The binder covers a surface of the Holliday junction resolvase from Pseudomonadota that is formed by helices and their adjoining loops, with hydrophobic side chains set among charged ones.

Target sequence: MNNEIKWTHPELVEIGYNYVLKQLKFPIAAKELKCIGSREQPDVIAFRSNCSLMIECKTSMADFRADFKKPERQGLLSSIGNYRLYLAPKGLIKLSLIPERWGLLEVNDKGKVEVVKFMRGNIYIGNHAPEVHQEDDDYFHLSDLEKERAFLYSMMIR

Starting minibinder, 82 residues: GGRTRYNAVFVKGPEEAKEEVRRMLRLNRRRLRDIERVRFSVLVEDPSGEVKMLIVVARRDESGELRIVSQRRVDENGRIIQ

Predicted structure:
Amino acid sequence: MNNEIKWTHPELVEIGYNYVLKQLKFPIAAKELKCIGSREQPDVIAFRSNCSLMIECKTSMADFRADFKKPERQGLLSSIGNYRLYLAPKGLIKLSLIPERWGLLEVNDKGKVEVVKFMRGNIYIGNHAPEVHQEDDDYFHLSDLEKERAFLYSMMIR
Amino acid sequence: GGRTRYNAVFVKGPEEAKEEVRRMLRLNRRRLRDIERVRFSVLVEDPSGEVKMLIVVARRDESGELRIVSQRRVDENGRIIQ
């Protein structure tokens, strides 16, 4: 018996890409962007003038657990994204497994994005004013601006 | 200065989670020198194979060292419980 909602990884990336542009209204975004000098390849990365957002798309629990092995997730290396979201088919990832300050988007059987866990309101605060996001349920991360500069460059020459 | 939050993946029980957090605090001392509190989201696998989340918090003590001060579970709704 298989009651799972299934989406391929490329489908999730496309859905997440459209979500950040059309729903969150970020002016620029890239899918699966490779960047010289960075080991990170976010499924979606998006920028405003003062902040960034990344999405990691997961199609299996094994894939999700492997994400936690990355040194950027373990605090060994700095990471990109002032705001960080997992995106998965509905029912794949239990809400209790989402790390602090990370959000969760689910894609239902009709391809619609449902916000399971994330901040409300406008997303615009970045590294310049981290003290604004000091509440425990805040979704803000200090990001690695040098890495983000490299990703922006890669977007410009792609 | 704000606070830094870290995530980690552990495949062992809660005691191994604390040891890994202590290791990460030692390895990142320079990056954490201006941080007063660190929170870790830790995945642990129990004997049944079920994966659960723990929140481990470290704070600076009077000697200036970051020490673990709590370890709490996360319920099915993503809320921290005692």

Nothing is measured in a laboratory: the structures are computed, and each effect is judged from a model's rating of the interface. Each variant is made from the working design, the best so far. Residues belong to the binder unless labelled as the target's.

The starting design has no reliable placement on the target, so its contacts cannot be assigned. The first variant changes L to N at position 43, E to M at 50, I to S at 55 and N to V at 77. Predicted affinity is lower, and the binder remains unplaced.

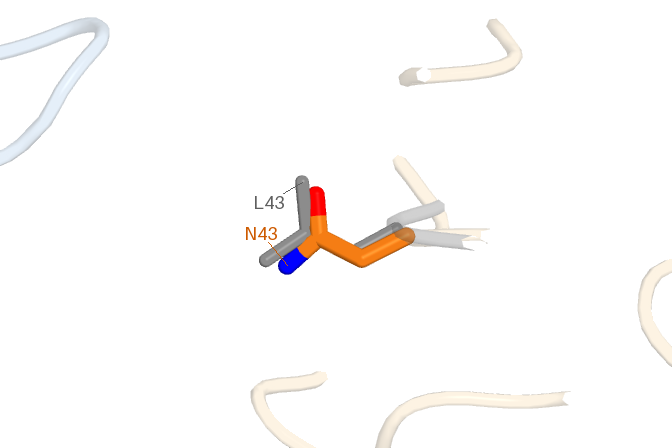
L to N at position 43, with the old side chain gray and the new one orange; target residues, blue in the close-ups, are too distant to appear here. The close-ups each come from a single predicted structure, whose polar contacts are dashed; the text goes by what most predictions agree on, which may be fewer bonds.

The next variant changes R to I at position 39 and S to A at 41, both in strand 2, with K to P at 52 and G to R at 78. It is a poorer predicted binder, with no defined interface to explain why.

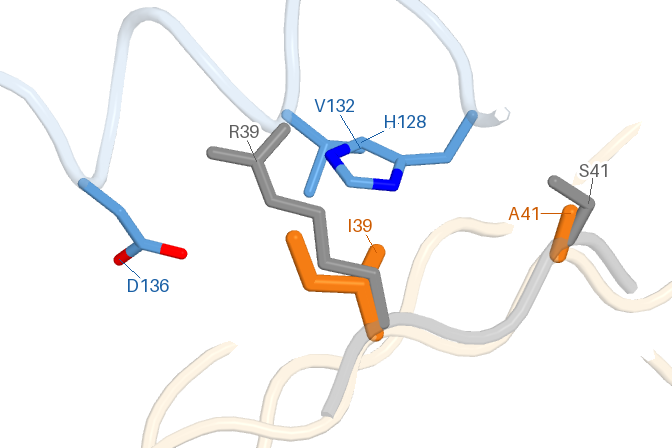
R to I at position 39 and S to A at 41, with target H128, V132 and D136.

In strand 1, Y to R at position 6 is paired with N to Q at 7. The pair is expected to hurt, and placement stays uncertain.

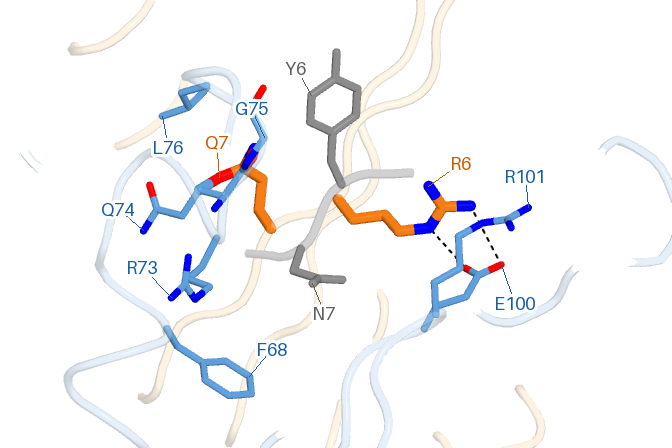
Y to R at position 6 and N to Q at 7, with target F68, R73, Q74 and R101.

Y to S at position 6 comes with R to A at 39, S to T at 41 and D to N at 75. This variant is inferior by the score and yields no dependable contacts, so the starting design is retained.

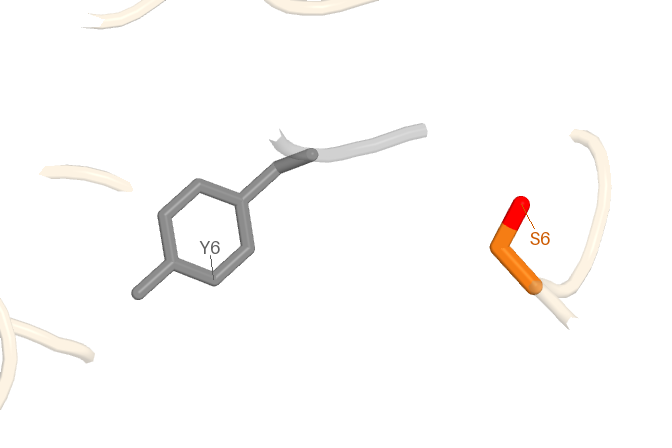
Y to S at position 6, with no target residue near enough to draw.

V to A at position 9, in strand 1, accompanies M to Q at 53, in strand 3. Predicted affinity is far higher, and both mutations enter the working design. The binder now has a defined placement: Q53 hydrogen-bonds to the backbone of target S96 and I98 and rests against target L97, while A9 grazes target Q74. The smaller alanine may let strand 1 approach, and glutamine may secure exposed backbone, but this variant cannot separate the two effects.

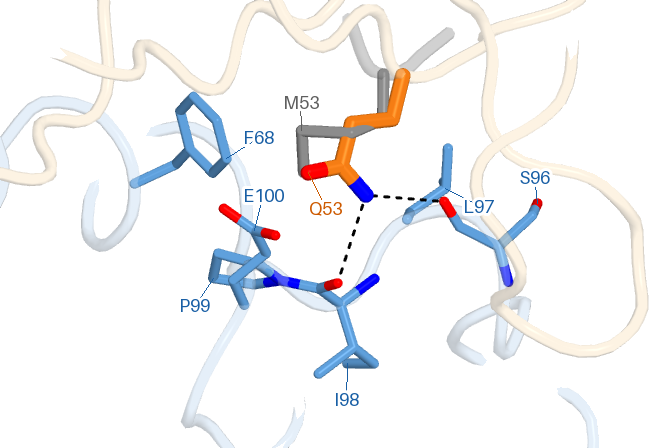
M to Q at position 53, with target S96, L97 and I98.

R to E at position 5 replaces salt bridges to target E100 and D136, and L to V at 43 shortens a side chain lying on target F68 and L97. E to L at 45 and D to L at 75 alter marginal contacts with target R65 and S96, respectively. The variant is a much poorer predicted binder and cannot be placed reliably. Charge repulsion at position 5 and reduced packing at 43 are plausible causes.

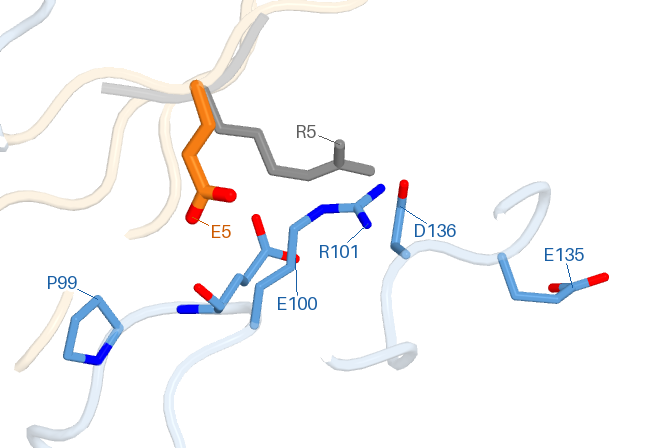
R to E at position 5, with target E100, R101 and D136.

F to Y at position 10 and M to D at 24 change residues that touch target R65 and Q74, respectively. With them come R to T at 37, which has no consistent partner, and S to L at 41, which skims target F68 and P99. Predicted affinity is far lower, and no clear interface remains. Putting a charge in place of methionine on helix 1 may contribute.

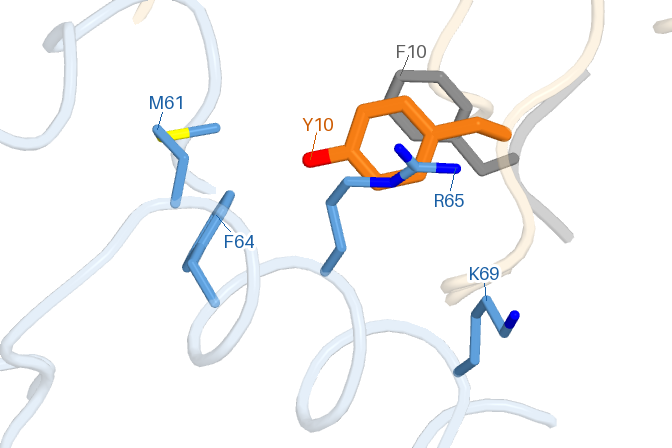
F to Y at position 10, with target M61, F64, R65 and K69.

N to L at position 7 replaces a residue that hydrogen-bonds to the backbone of target F68 and pairs main chains with target R73. F to H at 10 changes the ring against target R65. Together they are expected to help greatly, and both are kept. L7 lies against target Q74 and G75, H10 meets target R65 and K69, and A8 takes over the backbone bond to target R73 while touching target F68. Strand 1 appears to settle into a better alignment, though neither mutation can be credited alone.

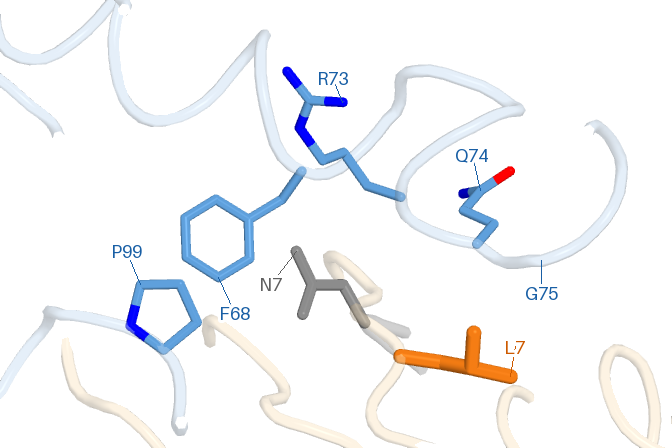
N to L at position 7, with target F68, R73, Q74 and G75.

H to G at position 10 removes the ring beside target R65 and K69, while L to F at 43 enlarges a residue nestled among target F64, R65, F68 and L97. The result is far inferior by the score, with no trustworthy placement. Glycine may loosen the strand, and phenylalanine may crowd the hydrophobic patch.

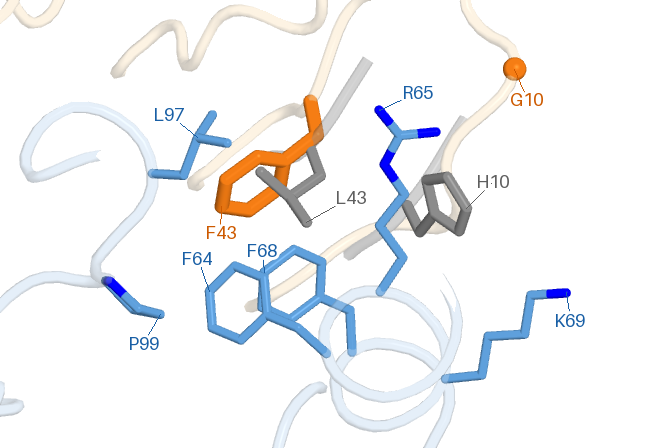
L to F at position 43 and H to G at 10, with target F64, R65, F68, K69 and L97.

V to D at position 51 changes a loop residue resting on target R65 and L97. It is combined with M to L at 24, against target Q74; F to Y at 40, without a regular contact; and N to R at 77, at the edge of target L95. Predicted affinity is higher, and all four are carried forward. D51 forms a salt bridge with target R65, the Y40 hydroxyl bonds to the backbone of target Q74, and L24 also reaches target L76, while R77 stays peripheral. Elsewhere, E50 pairs with target K94. Charge matching and closer loop contact probably share the gain.

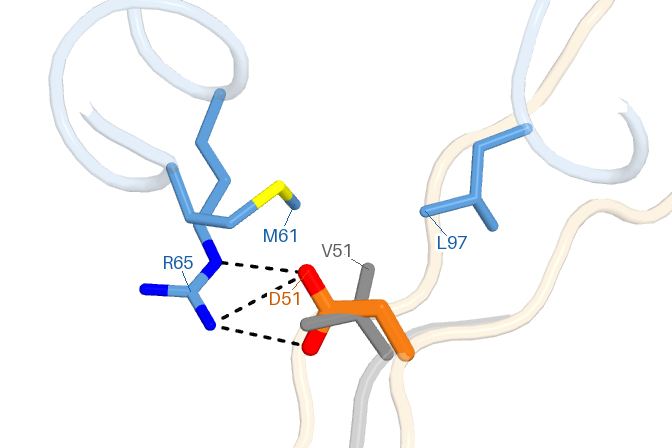
V to D at position 51, with target M61, R65 and L97.

A to L at position 9 adds bulk close to target F68 and Q74, and L to Q at 43 makes the contact with target R65, F68 and L97 polar. R to S at 37 and E to G at 50 remove the salt-bridge partners of target D136 and K94. The set is expected to hurt badly, and the placement becomes uncertain. Crowding, lost hydrophobic contact and lost charge pairs could each contribute.

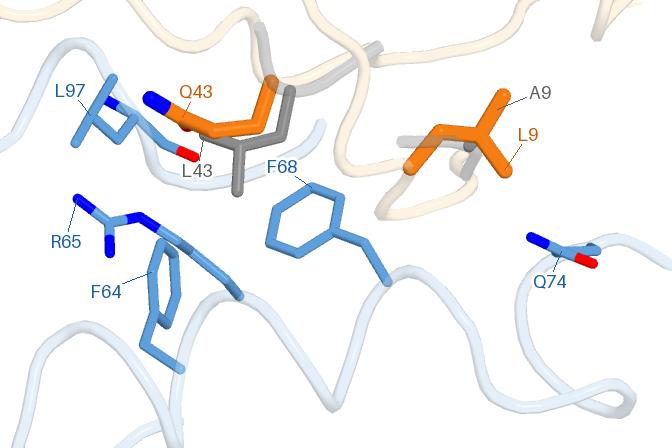
L to Q at position 43 and A to L at 9, with target R65, F68, Q74 and L97.

A to E at position 8, against target F68 and R73, is combined with E to A at 19, which lacks a stable contact. In strand 3, Q to P at 53 replaces the bonds to target S96 and I98, and I to V at 55 trims a contact with target E100. Predicted affinity is much lower, leaving no interpretable interface. Proline may disrupt the strand, and a charge at position 8 may be poorly accommodated.

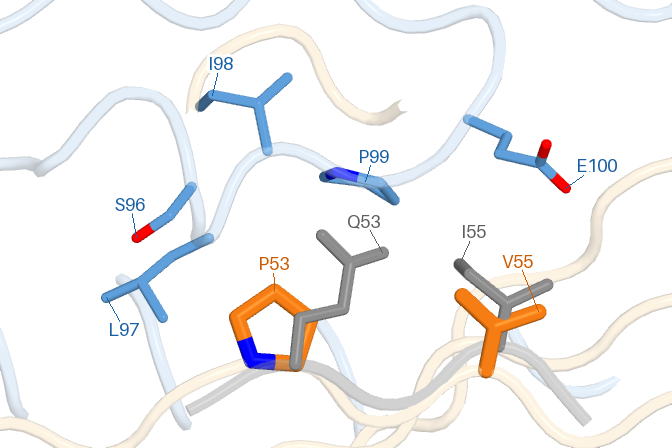
Q to P at position 53 and I to V at 55, with target S96, L97, I98 and E100.

A to E at position 8 recurs, now with D to F at 75, a residue that only brushes target S96. This too is a far poorer predicted binder without a settled placement. The shared mutation casts suspicion on an acid beside target F68, although it is not tested alone.

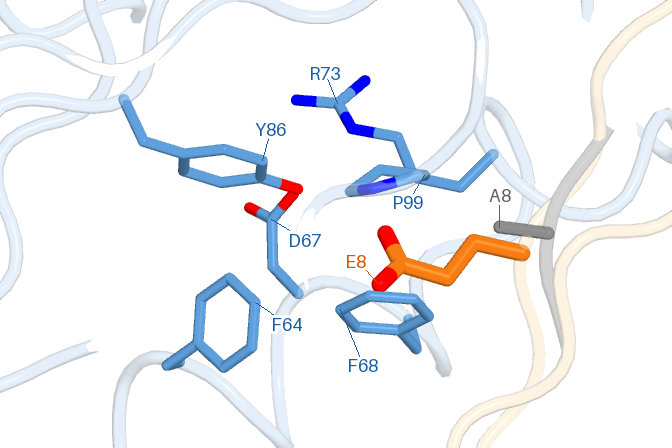
A to E at position 8, with target D67, F68, R73 and Y86.

A to Q at position 8 is paired with N to S at 28, where asparagine bonds to the backbone of target Q74 and L76. Predicted affinity is about the same, and the working design stands. Q8 keeps alanine's contacts, touches target P99 and hydrogen-bonds to target Y86, while S28 scarcely reaches the loop. Unless opposing effects cancel, N28 is dispensable and position 8 tolerates length, pointing to charge as glutamate's likely drawback.

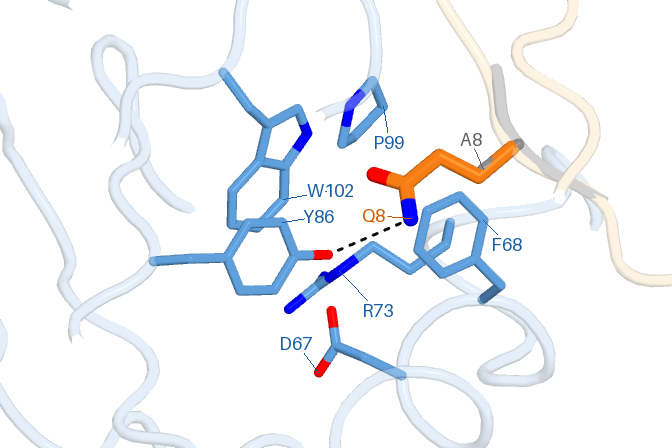
A to Q at position 8, with target F68, R73, Y86 and P99.

N to Y at position 28 and Y to L at 40 replace two partners of the target Q74 backbone. Strand 4 receives V to P at 69, which has no persistent contact, and V to Y at 74, against target S96. By the score, the variant is greatly inferior. Y28 still bonds to target Q74 but no longer reaches target L76, and L40 and Y74 lose touch with the target. A looser hold on this loop, or a strand distorted by proline, could be responsible.

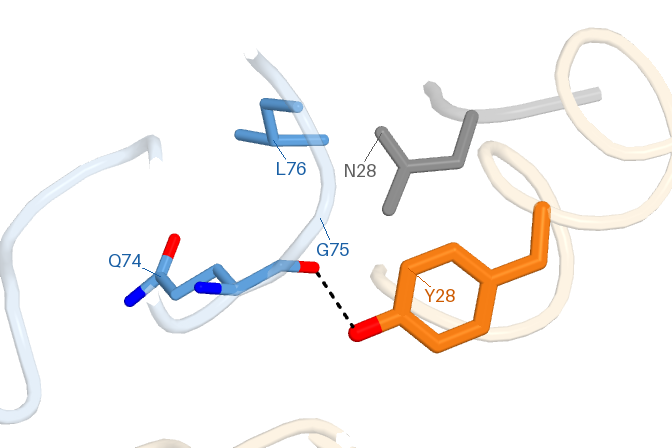
N to Y at position 28, with target Q74, G75 and L76.

L to M at position 24, against target Q74 and L76, and Q to M at 53, bonded to target S96 and I98, restore two starting residues. The pair is expected to make little difference and is not adopted. M24 touches only target Q74, while M53 trades hydrogen bonds for packing against target F68 and L97. Glutamine thus seems replaceable here, which suggests that A9 mattered in the earlier gain.

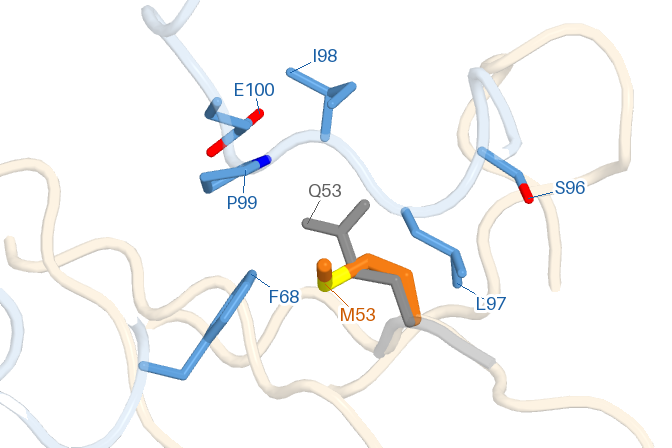
Q to M at position 53, with target F68, S96, L97 and I98.

R to E at position 39 reverses a charge paired with target E100 and D136, and I to A at 80 shortens a residue in faint contact with target E100. Predicted affinity is far lower. E39 now sits near the like charge of target E100, and Y40 loses its hydrogen bond. Exchanging attraction for repulsion is the likeliest cause.

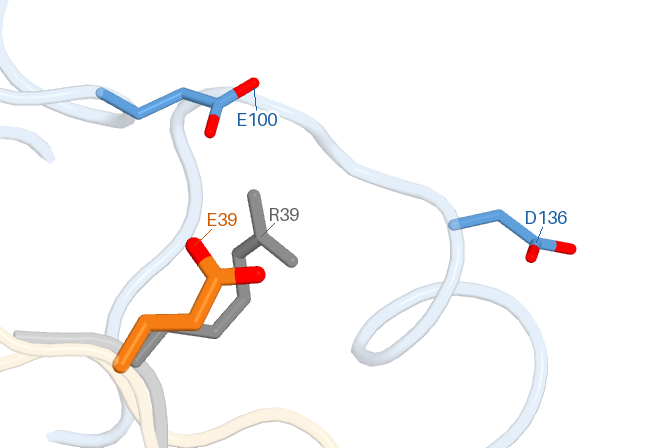
R to E at position 39, with target E100 and D136.

R to H at position 31 replaces a helix residue that bonds to the backbone of target L76 and lies along target L76 and L77. Y to K at 40 replaces the bond to target Q74. The variant is a much poorer predicted binder. Neither new residue holds a contact, and N28 loses its bond to target L76, suggesting that this loop needs suitably positioned hydrogen-bond donors.

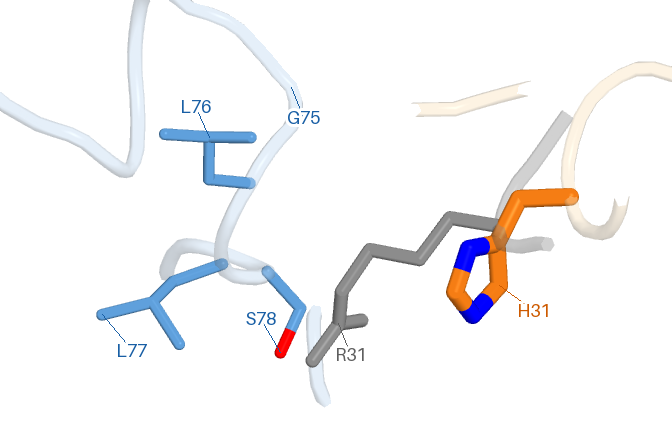
R to H at position 31, with target G75, L76, L77 and S78.

L to I at position 7, against target Q74 and G75, is combined with L to V at 43, on target R65, F68 and L97. I to G at 55 removes packing on target E100, and E to Q at 76 alters a light contact with target L95 and S96. These mutations are expected to hurt substantially. The binder shifts: V43 meets target P99 instead of R65, Q76 reaches target K117, and A8 loses its backbone bond to target R73. Smaller side chains at 43 and 55 may no longer support the earlier seating.

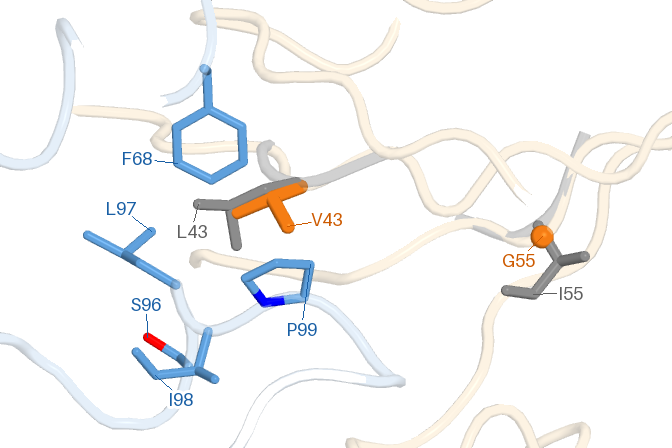
L to V at position 43 and I to G at 55, with target F68, L97 and P99.

The best design overall differs from the start by L7, A9, H10, L24, Y40, D51, Q53 and R77. Its predicted affinity is far higher than the starting design's, and its interface is modelled with confidence.

Final sequence: GGRTRYLAAHVKGPEEAKEEVRRLLRLNRRRLRDIERVRYSVLVEDPSGEDKQLIVVARRDESGELRIVSQRRVDERGRIIQ

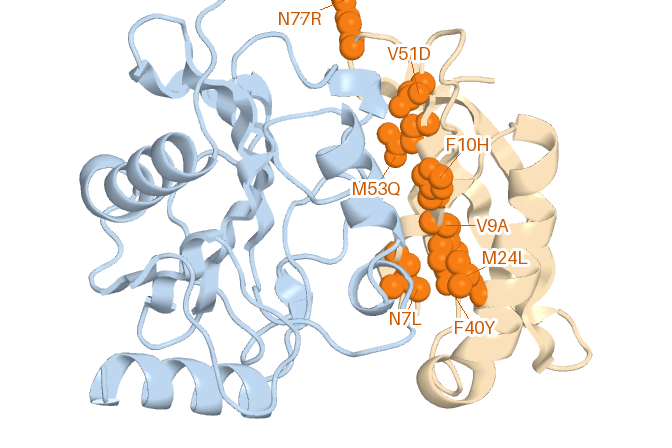
The final complex, with the target pale blue, the binder pale orange and side chains that differ from the start as orange spheres.

The predictions favor a hydrophobic centre bordered by backbone hydrogen bonds and matched charges, although every variant combines mutations and individual roles are inferred. At the centre, L43 covers target F68 and L97, and strand 1, carrying L7, a small A9 and H10, pairs with target R73 through an uncharged position 8. L24 supplies packing to the target segment from Q74 to L77, and R31 and Y40 donate hydrogen bonds to its backbone. Position 53 accepts glutamine or methionine. Arginines at 37 and 39 suit the acidic patch of target E100 and D136, while acids at 45, 50 and 51 suit target R65 and K94. The predictions argue against acids at 8 or 39, bulk at 9, proline within the strands, and smaller, aromatic or polar replacements for L43.